User: The target is a coenzyme Q-binding protein COQ10 START domain-containing protein from Verrucomicrobiota: MHKGNSIIMLAPKMAIFETAANLELWPQILPHYRFIKYLQRGDERNIVVMAATRSGIPISWTSEQIIDREKLEVRFHHLQAFTKGMRVVWTFDETPEGVLVEIVHDLDFRVPFLAPIADLIIGGFFIHHIASQTLRHMKKHLEAQAWRDNA

The starting design is a 65-residue minibinder: NDTEEERRVRRKLRRLERALQSDPDSVSDEAIAAAARFFDFPPKMTEKHYRFMARTLRRELRAAQ

Co-folded model of the target and the binder:
Amino acid sequence: MHKGNSIIMLAPKMAIFETAANLELWPQILPHYRFIKYLQRGDERNIVVMAATRSGIPISWTSEQIIDREKLEVRFHHLQAFTKGMRVVWTFDETPEGVLVEIVHDLDFRVPFLAPIADLIIGGFFIHHIASQTLRHMKKHLEAQAWRDNA
Amino acid sequence: NDTEEERRVRRKLRRLERALQSDPDSVSDEAIAAAARFFDFPPKMTEKHYRFMARTLRRELRAAQ
């Protein structure tokens, strides 16, 4: 499975990066996130339970989050259950139209014969939708903040 | 036997995946829900959740055509 989501945000790159890195903010600004629970917390590495909904259907997972301040990337690695081994990378690139924010999900399923149907159900229904809503609401929050800061 | 059963499940899921991609209206909610139950989502989904997921997935695939 390889899924990409992207959006252009008209906000400072560092503000976007820091909002993506600070998961405590997510339930406050992302209406599809129910809660974030830190199991281990550090400056650059966290173990976190992330809980969201897909149109009323609850889903949760446990991730290692790596905050890479040298590359300006936020990475996740799923630690348990049917998506164990999934890698997620957030990137932030300046463009003439604004900051291109991209989320890429990669997973080689442990049971390869499930991969085609898993791409539709897990990748399409859950992953792509949740990531799209995350980007859309984060864009709304960060662009509103940028407007106030410039006013 | 596990290998033979795995091959049978694989063919069934490939057939379902192809049908969903080409003609999502030809695939029942029950077939989609049965395939989805295979993944055992956390938290555990209810029957109502599986029905909603099946209808929504079909609608989204139809719209993508």

Where do they meet?

Reply: The binder's three helices and the loop between helices 2 and 3 cover a largely hydrophobic site. The target contributes a helical stretch from Phe113 to Phe126, along with Ser55, Ile57, Pro58 and Phe82. All structures and binding effects here are computed with a model, not measured.

User: The first trial puts tyrosine in place of Leu20, which touches target Leu120 from helix 1, and valine in place of Ala36, which touches target Ile121 from helix 2. Where does it stand against the start?

Reply: Behind it in predicted binding, with no reliable pose. The larger side chains may crowd the interface. The start remains the parent sequence, meaning the best so far, on which each trial builds.

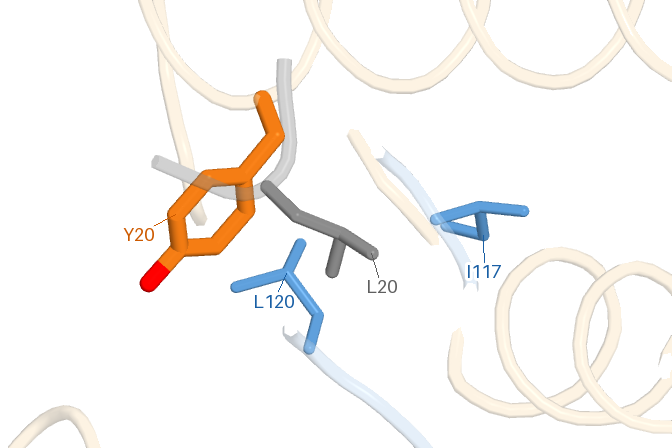
Tyrosine in place of Leu20, overlaid on the parent's pose near target Ile117 and Leu120, with the old side chain gray, the new orange and target residues blue. Here and below, any dashes link polar atoms that lie close in one sampled model; only those that persist from model to model count as bonds in the text.

User: Next come tryptophan in place of Phe39 in helix 2 and glycine in place of Phe41 in the loop. The first phenylalanine meets target Leu114, Ile117, Ala118 and Ile122, the second target Phe82, Ile121, Ile122 and Phe126. What happens to complex formation?

Reply: It is predicted to be disfavoured, and no clear arrangement emerges. Glycine removes a well-packed ring and may loosen the loop, though tryptophan could also fit poorly.

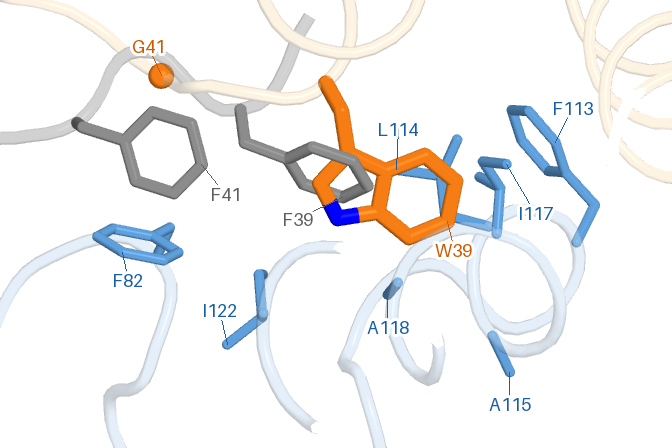
Tryptophan at 39 and glycine at 41, overlaid on the parent's pose near target Phe82, Leu114 and Ile122.

User: In helix 2, Ile32 grazes target Ile121 and Phe38 rests on target Leu114. Is tyrosine in place of Ile32, with leucine in place of Phe38, a gain-of-binding variant?

Reply: No, it is predicted to lose binding. Its placement is uncertain, so contacts cannot say which swap is responsible.

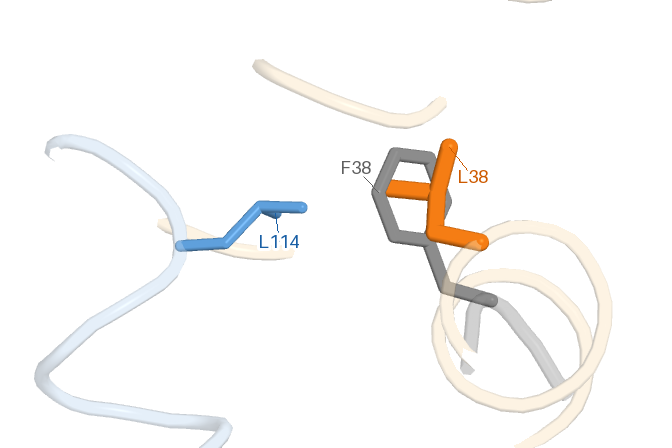
Leucine in place of Phe38, beside target Leu114.

User: I only have budget for improved binding. Does glutamate in place of Met45, with leucine in place of Met53, qualify? The loop methionine touches target Ile57 and Phe126, the helix 3 one target Phe125.

Reply: It doesn't; predicted binding goes down, without a settled pose. A charge against hydrophobic residues is one plausible cost.

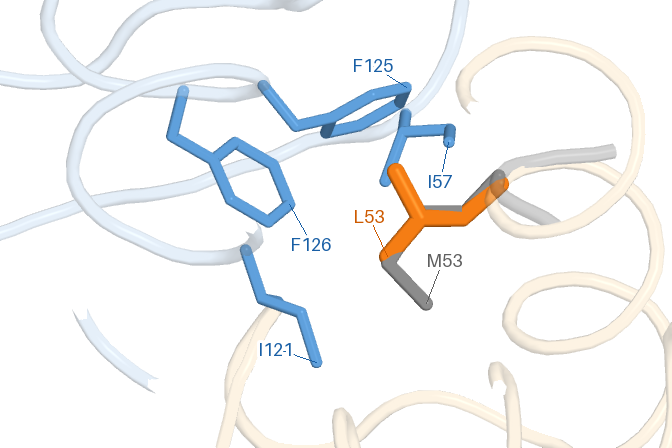
Leucine in place of Met53, overlaid on the parent's pose near target Ile57, Phe125 and Phe126.

User: Take arginine in place of Leu16, which lies against target Ile117, and methionine in place of Ile32, near target Ile121. Does this bind more or less avidly?

Reply: Less avidly, the model suggests, and it cannot place the binder securely. Arginine's charge probably suits an isoleucine neighbour poorly.

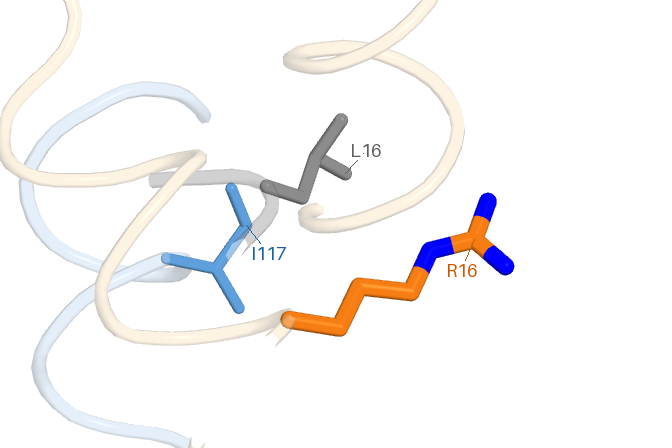
Arginine in place of Leu16, overlaid on the parent's pose beside target Ile117.

User: Rate aspartate in place of Glu4, with valine in place of Leu57, for affinity. Glu4 has no lasting contact, while Leu57 in helix 3 brushes target Leu120 and Ile121.

Reply: Most likely null, by prediction. Valine settles on target Ile121, and target Phe126 trades binder Phe41 for Met53, amid other shifts that may cancel out.

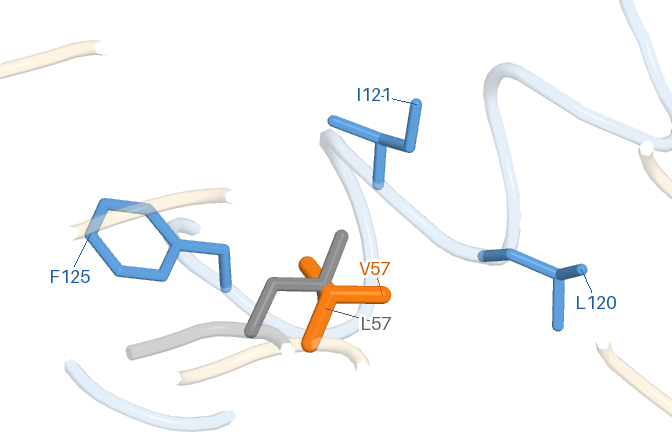
Valine in place of Leu57, near target Leu120, Ile121 and Phe125.

User: Binder Glu6 in helix 1 has no stable partner on the target. Where does arginine in place of Glu6 stand?

Reply: Level with the parent sequence in predicted binding. Arginine finds no partner either, which may explain why reversing the charge matters so little. The start is still the parent.

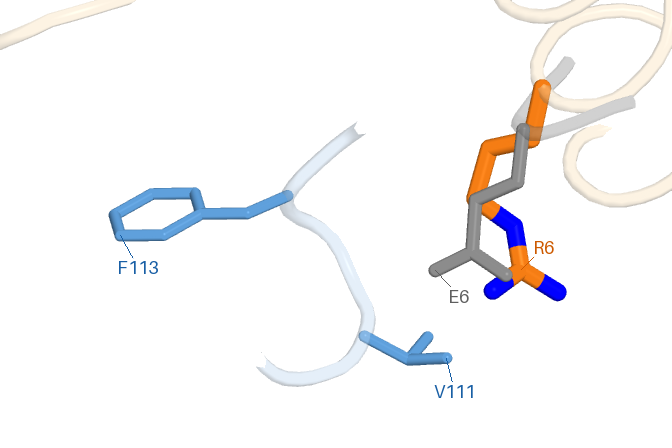
Arginine in place of Glu6, near target Val111 and Phe113.

User: Predict complex formation with glutamate in place of Asp2, which lacks a regular contact, and aspartate in place of Phe38, which covers target Leu114.

Reply: It is predicted to be favoured, and both swaps enter the parent sequence. Glu2 reaches target Phe113, while Asp38 holds no contact. Binder Leu13 and Arg14 gain target Pro116, though some packing on target Ile117 and Ile121 goes, and binder Glu17 nears the like-charged target Asp119. Helix 1 may sit better overall, but neither swap can be credited alone.

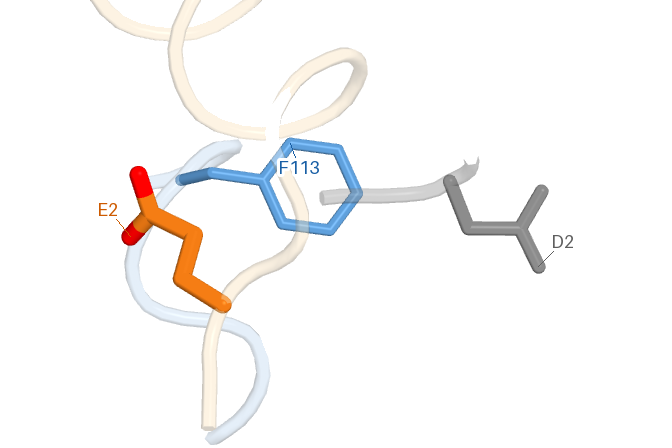
Glutamate in place of Asp2 beside target Phe113, with the old binder overlaid on the new pose.

User: Does valine in place of both Leu13 and Leu61 gain binding? Leu13 sits among target Leu114, Pro116 and Ile117; Leu61 in helix 3 skims target Leu120.

Reply: No, it loses heavily in the prediction, leaving no dependable pose. Shortening the well-surrounded Leu13 is the likelier cause, and valine also suits helices less well.

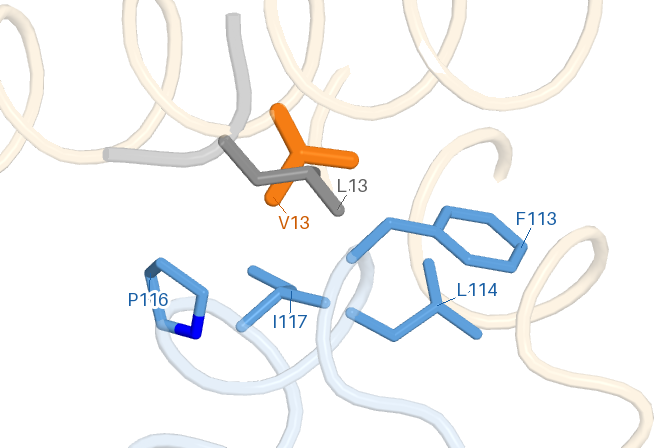
Valine in place of Leu13, near target Leu114, Pro116 and Ile117.

User: Does tryptophan in place of both Phe39 and Phe41 qualify for my budget? Phe39 now touches target Phe82, Phe109, Leu114, Ile117, Ala118 and Ile121, and Phe41 touches target Phe82 and Ile122.

Reply: It doesn't; modelled binding falls. Trp41 adds target Ile121 and Phe126, but Trp39 loses target Phe82 and Phe109. Both trials with Trp39 fall behind, hinting that its ring is too bulky there.

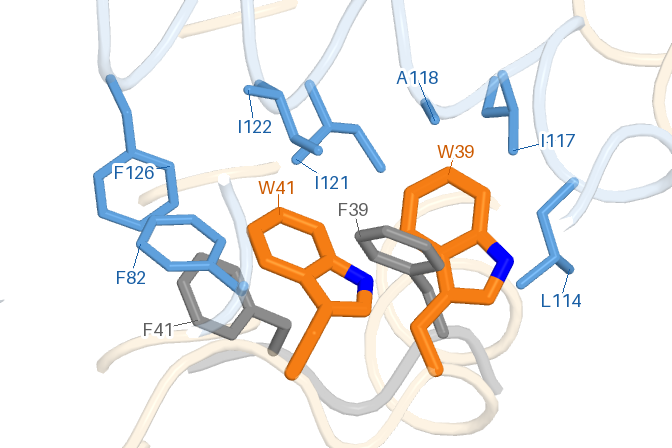
Tryptophans at 39 and 41, among target Phe82, Leu114, Ile121 and Phe126.

User: Consider glutamine in place of Arg14, which leans on target Pro116, and methionine in place of Phe41, against target Phe82 and Ile122. Is binding more or less avid?

Reply: Less avid, as computed. Gln14 only grazes target Phe113, and Met41 moves to target Ile121 and Phe126. Giving up either set of old contacts could be the cost.

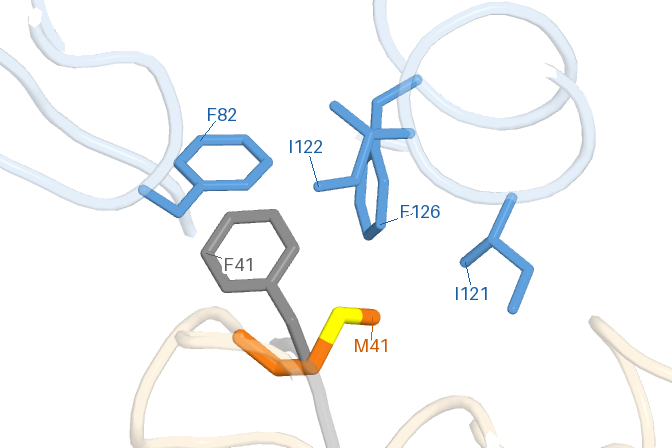
Methionine in place of Phe41, near target Phe82, Ile121, Ile122 and Phe126.

User: Rate arginine in place of both Gln21 and Phe52. Gln21 in helix 1 has no consistent contact; Phe52 in helix 3 meets target Ser55 and Phe125.

Reply: Most likely positive for predicted affinity, and both carry forward. Arg21 forms a salt bridge with target Asp119 and touches target Leu120, while Arg52 lies on target Ile57. Binder Arg10 gains a hydrogen bond to the backbone of target Pro112, and binder Glu17 no longer crowds target Asp119. Better charge pairing may contribute.

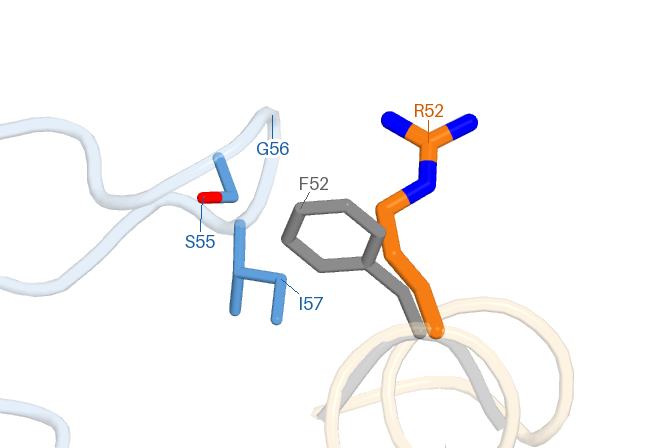
Arginine in place of Phe52 near target Ser55, Gly56 and Ile57, with the old binder overlaid on the new pose.

User: In this parent, binder Asp38 touches target Leu114. Where does leucine in place of Asp38 stand?

Reply: Ahead in predicted binding, so it joins the parent sequence. Leucine keeps that contact, while binder Phe41 gains target Thr83 and binder Pro42 gains target Ile59 and Phe126. A hydrophobic side chain probably matches target Leu114 better than a carboxylate does.

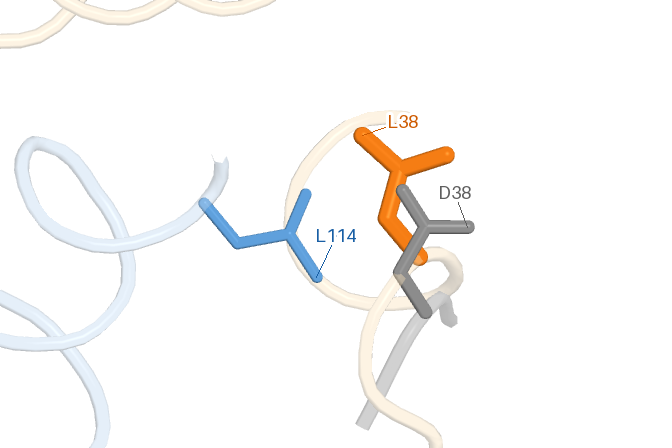
Leucine in place of Asp38, beside target Leu114.

User: Binder Arg21 now only brushes target Asp119 and Leu120. What does alanine in place of Arg21 do to complex formation?

Reply: It is predicted to leave it unaffected, and arginine stays. Alanine makes no lasting contact, while binder Leu57 picks up target Leu120. The earlier salt bridge seems dispensable in this parent.

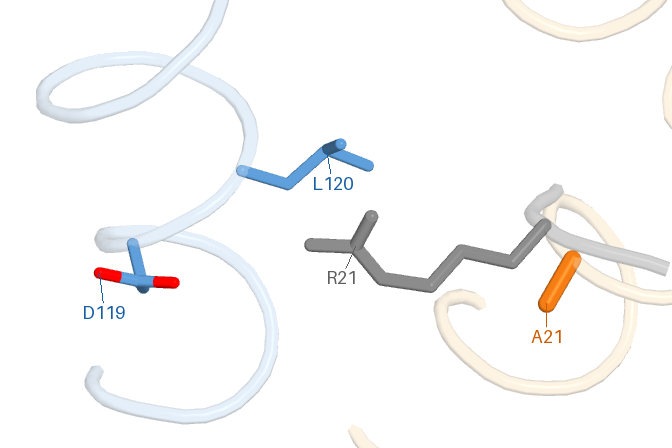
Alanine in place of Arg21, near target Asp119 and Leu120.

User: Is lysine in place of Arg14, with tryptophan in place of Phe41, a gain-of-binding variant? Arg14 touches target Pro116; Phe41 touches target Ile59, Phe82, Thr83, Ile122 and Phe126.

Reply: Yes, it is predicted to gain binding, and both swaps are kept. Each retains the same partners. The larger ring may fill its pocket better while binder Phe39 is intact, though lysine could contribute too.

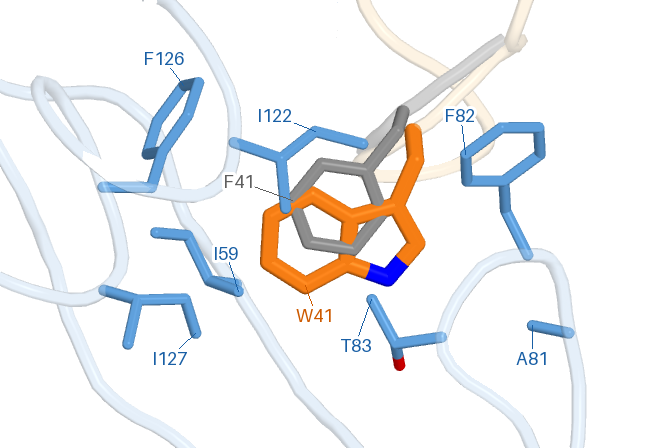
Tryptophan in place of Phe41, among target Ile59, Phe82, Thr83, Ile122 and Phe126.

User: Does methionine in place of Glu17, with alanine in place of Ile32, earn a place in my budget? Glu17 lies along target Pro116 and Leu120, and Ile32 just reaches target Ile121.

Reply: It doesn't; expected binding drops sharply, with no trustworthy pose to explain why. Every trial changing Ile32 falls behind, so it might support the binder's fold, but it never changes alone.

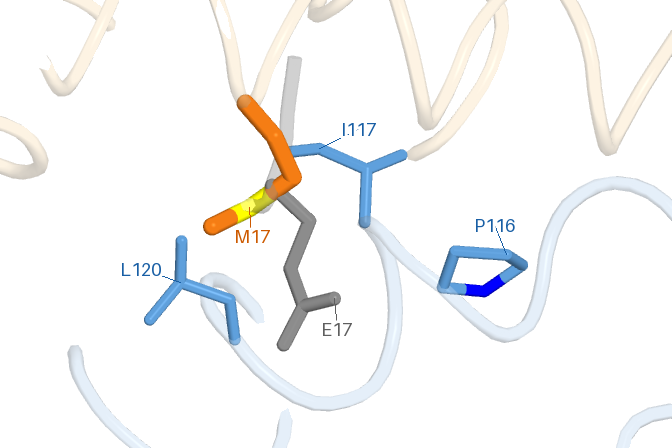
Methionine in place of Glu17, overlaid on the parent's pose near target Pro116, Ile117 and Leu120.

User: With serine in place of Leu38, the partner of target Leu114, does the design bind more or less avidly?

Reply: Far less avidly, by prediction. Serine still touches that leucine, but binder Trp41 loses target Thr83 and binder Pro42 loses target Ile59 and Phe126. These loop contacts arrive with Leu38 and leave with it, suggesting that it helps seat the loop.

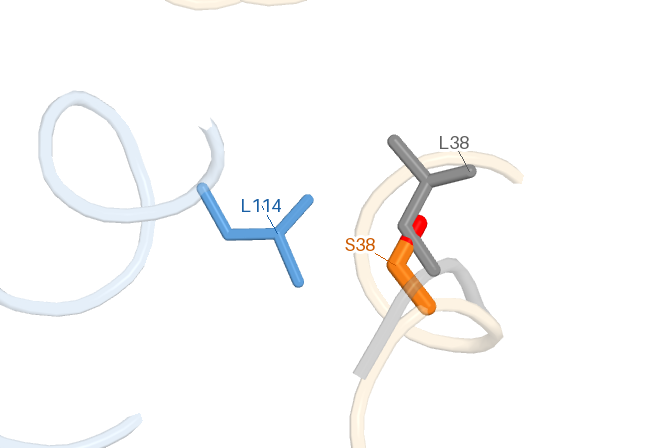
Serine in place of Leu38, beside target Leu114.

User: Rate tryptophan in place of Val9, which meets target Phe113 from helix 1, with tyrosine in place of Leu38, against target Leu114.

Reply: Strongly negative for predicted affinity. Tyrosine keeps its contact, but tryptophan hardly reaches target Phe113, and binder Arg10 loses its hydrogen bond to target Pro112. The added bulk may displace helix 1.

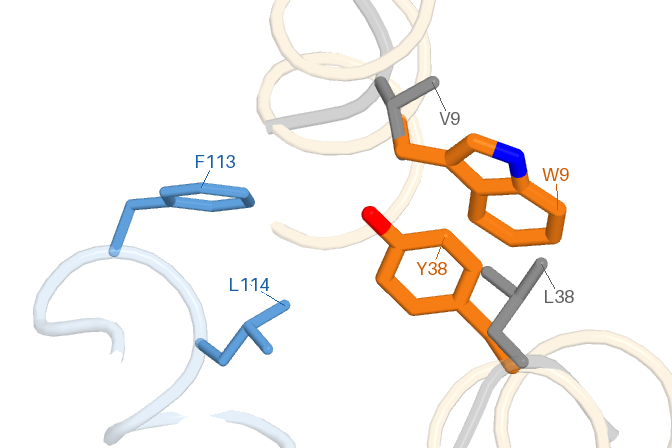
Tryptophan at 9 and tyrosine at 38 near target Phe113 and Leu114, with the old binder overlaid on the new pose.

User: Where does leucine in place of both Trp41 and His49 stand? Trp41 spans target Ile59, Phe82, Thr83, Ile122 and Phe126; His49 in helix 3 meets target Ile57 and Pro58.

Reply: Behind the parent sequence in modelled binding. Leu41 retains only target Ile122 and Phe126, and Leu49 only target Pro58. Leucine probably cannot cover as much of this surface as the rings do.

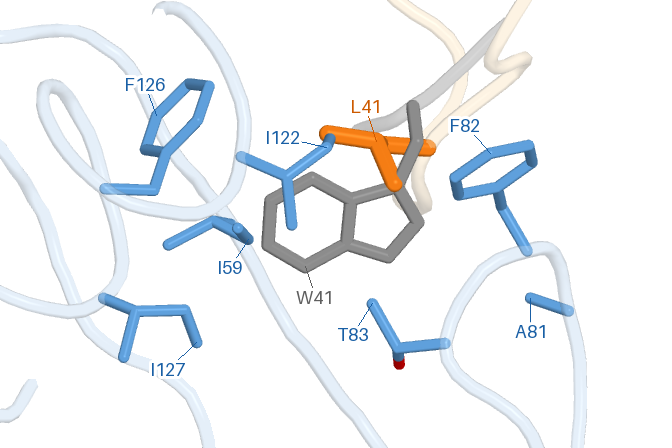
Leucine in place of Trp41, near target Ile59, Phe82, Ile122 and Phe126.

User: Which design is best overall?

Reply: The one carrying Glu2, Lys14, Arg21, Leu38, Trp41 and Arg52: NETEEERRVRRKLKRLERALRSDPDSVSDEAIAAAARLFDWPPKMTEKHYRRMARTLRRELRAAQ

It is predicted to bind far better than the start, with a confidently modelled interface.

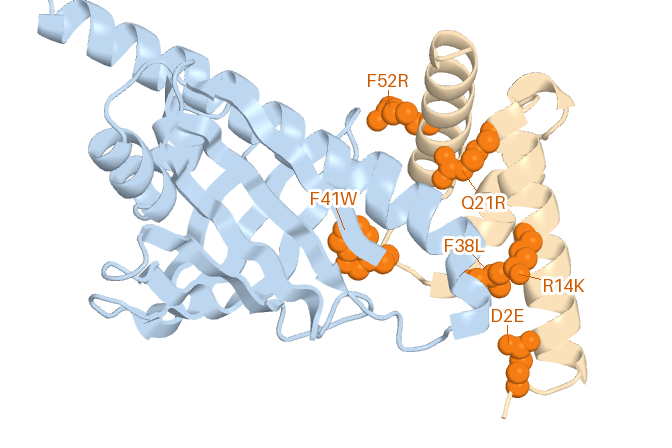
The final complex, with the target pale blue, the binder pale orange and side chains that differ from the start as orange spheres.

User: What does this target want from a binder?

Reply: The predictions favour hydrophobic side chains of well-matched size. The clearest case is leucine at 38, against target Leu114, which beats both aspartate and serine in single swaps. Paired swaps support phenylalanine at 39 and a large aromatic at 41, with tryptophan reaching target Ile59, Phe82 and Phe126.

In helix 1, the favoured design keeps aliphatic Val9, Leu13, Leu16 and Leu20 along the target's Phe113 to Leu120 stretch, and binder Arg10 hydrogen bonds to the target backbone. Binder Met45, His49 and Met53 cover target Ile57, with Met53 also on target Phe125. Binder Glu60 forms a salt bridge with target Arg54, though no trial tests it. Binder positions 4, 6, 21 and 57 tolerate the swaps tried.

The predictions argue against small polar residues at 38. Less firmly, since these swaps come in pairs, they also argue against shrinking 13 or 41, enlarging 9, 20 or 39, placing charge at 16 or 45, and replacing binder Glu17 or Ile32.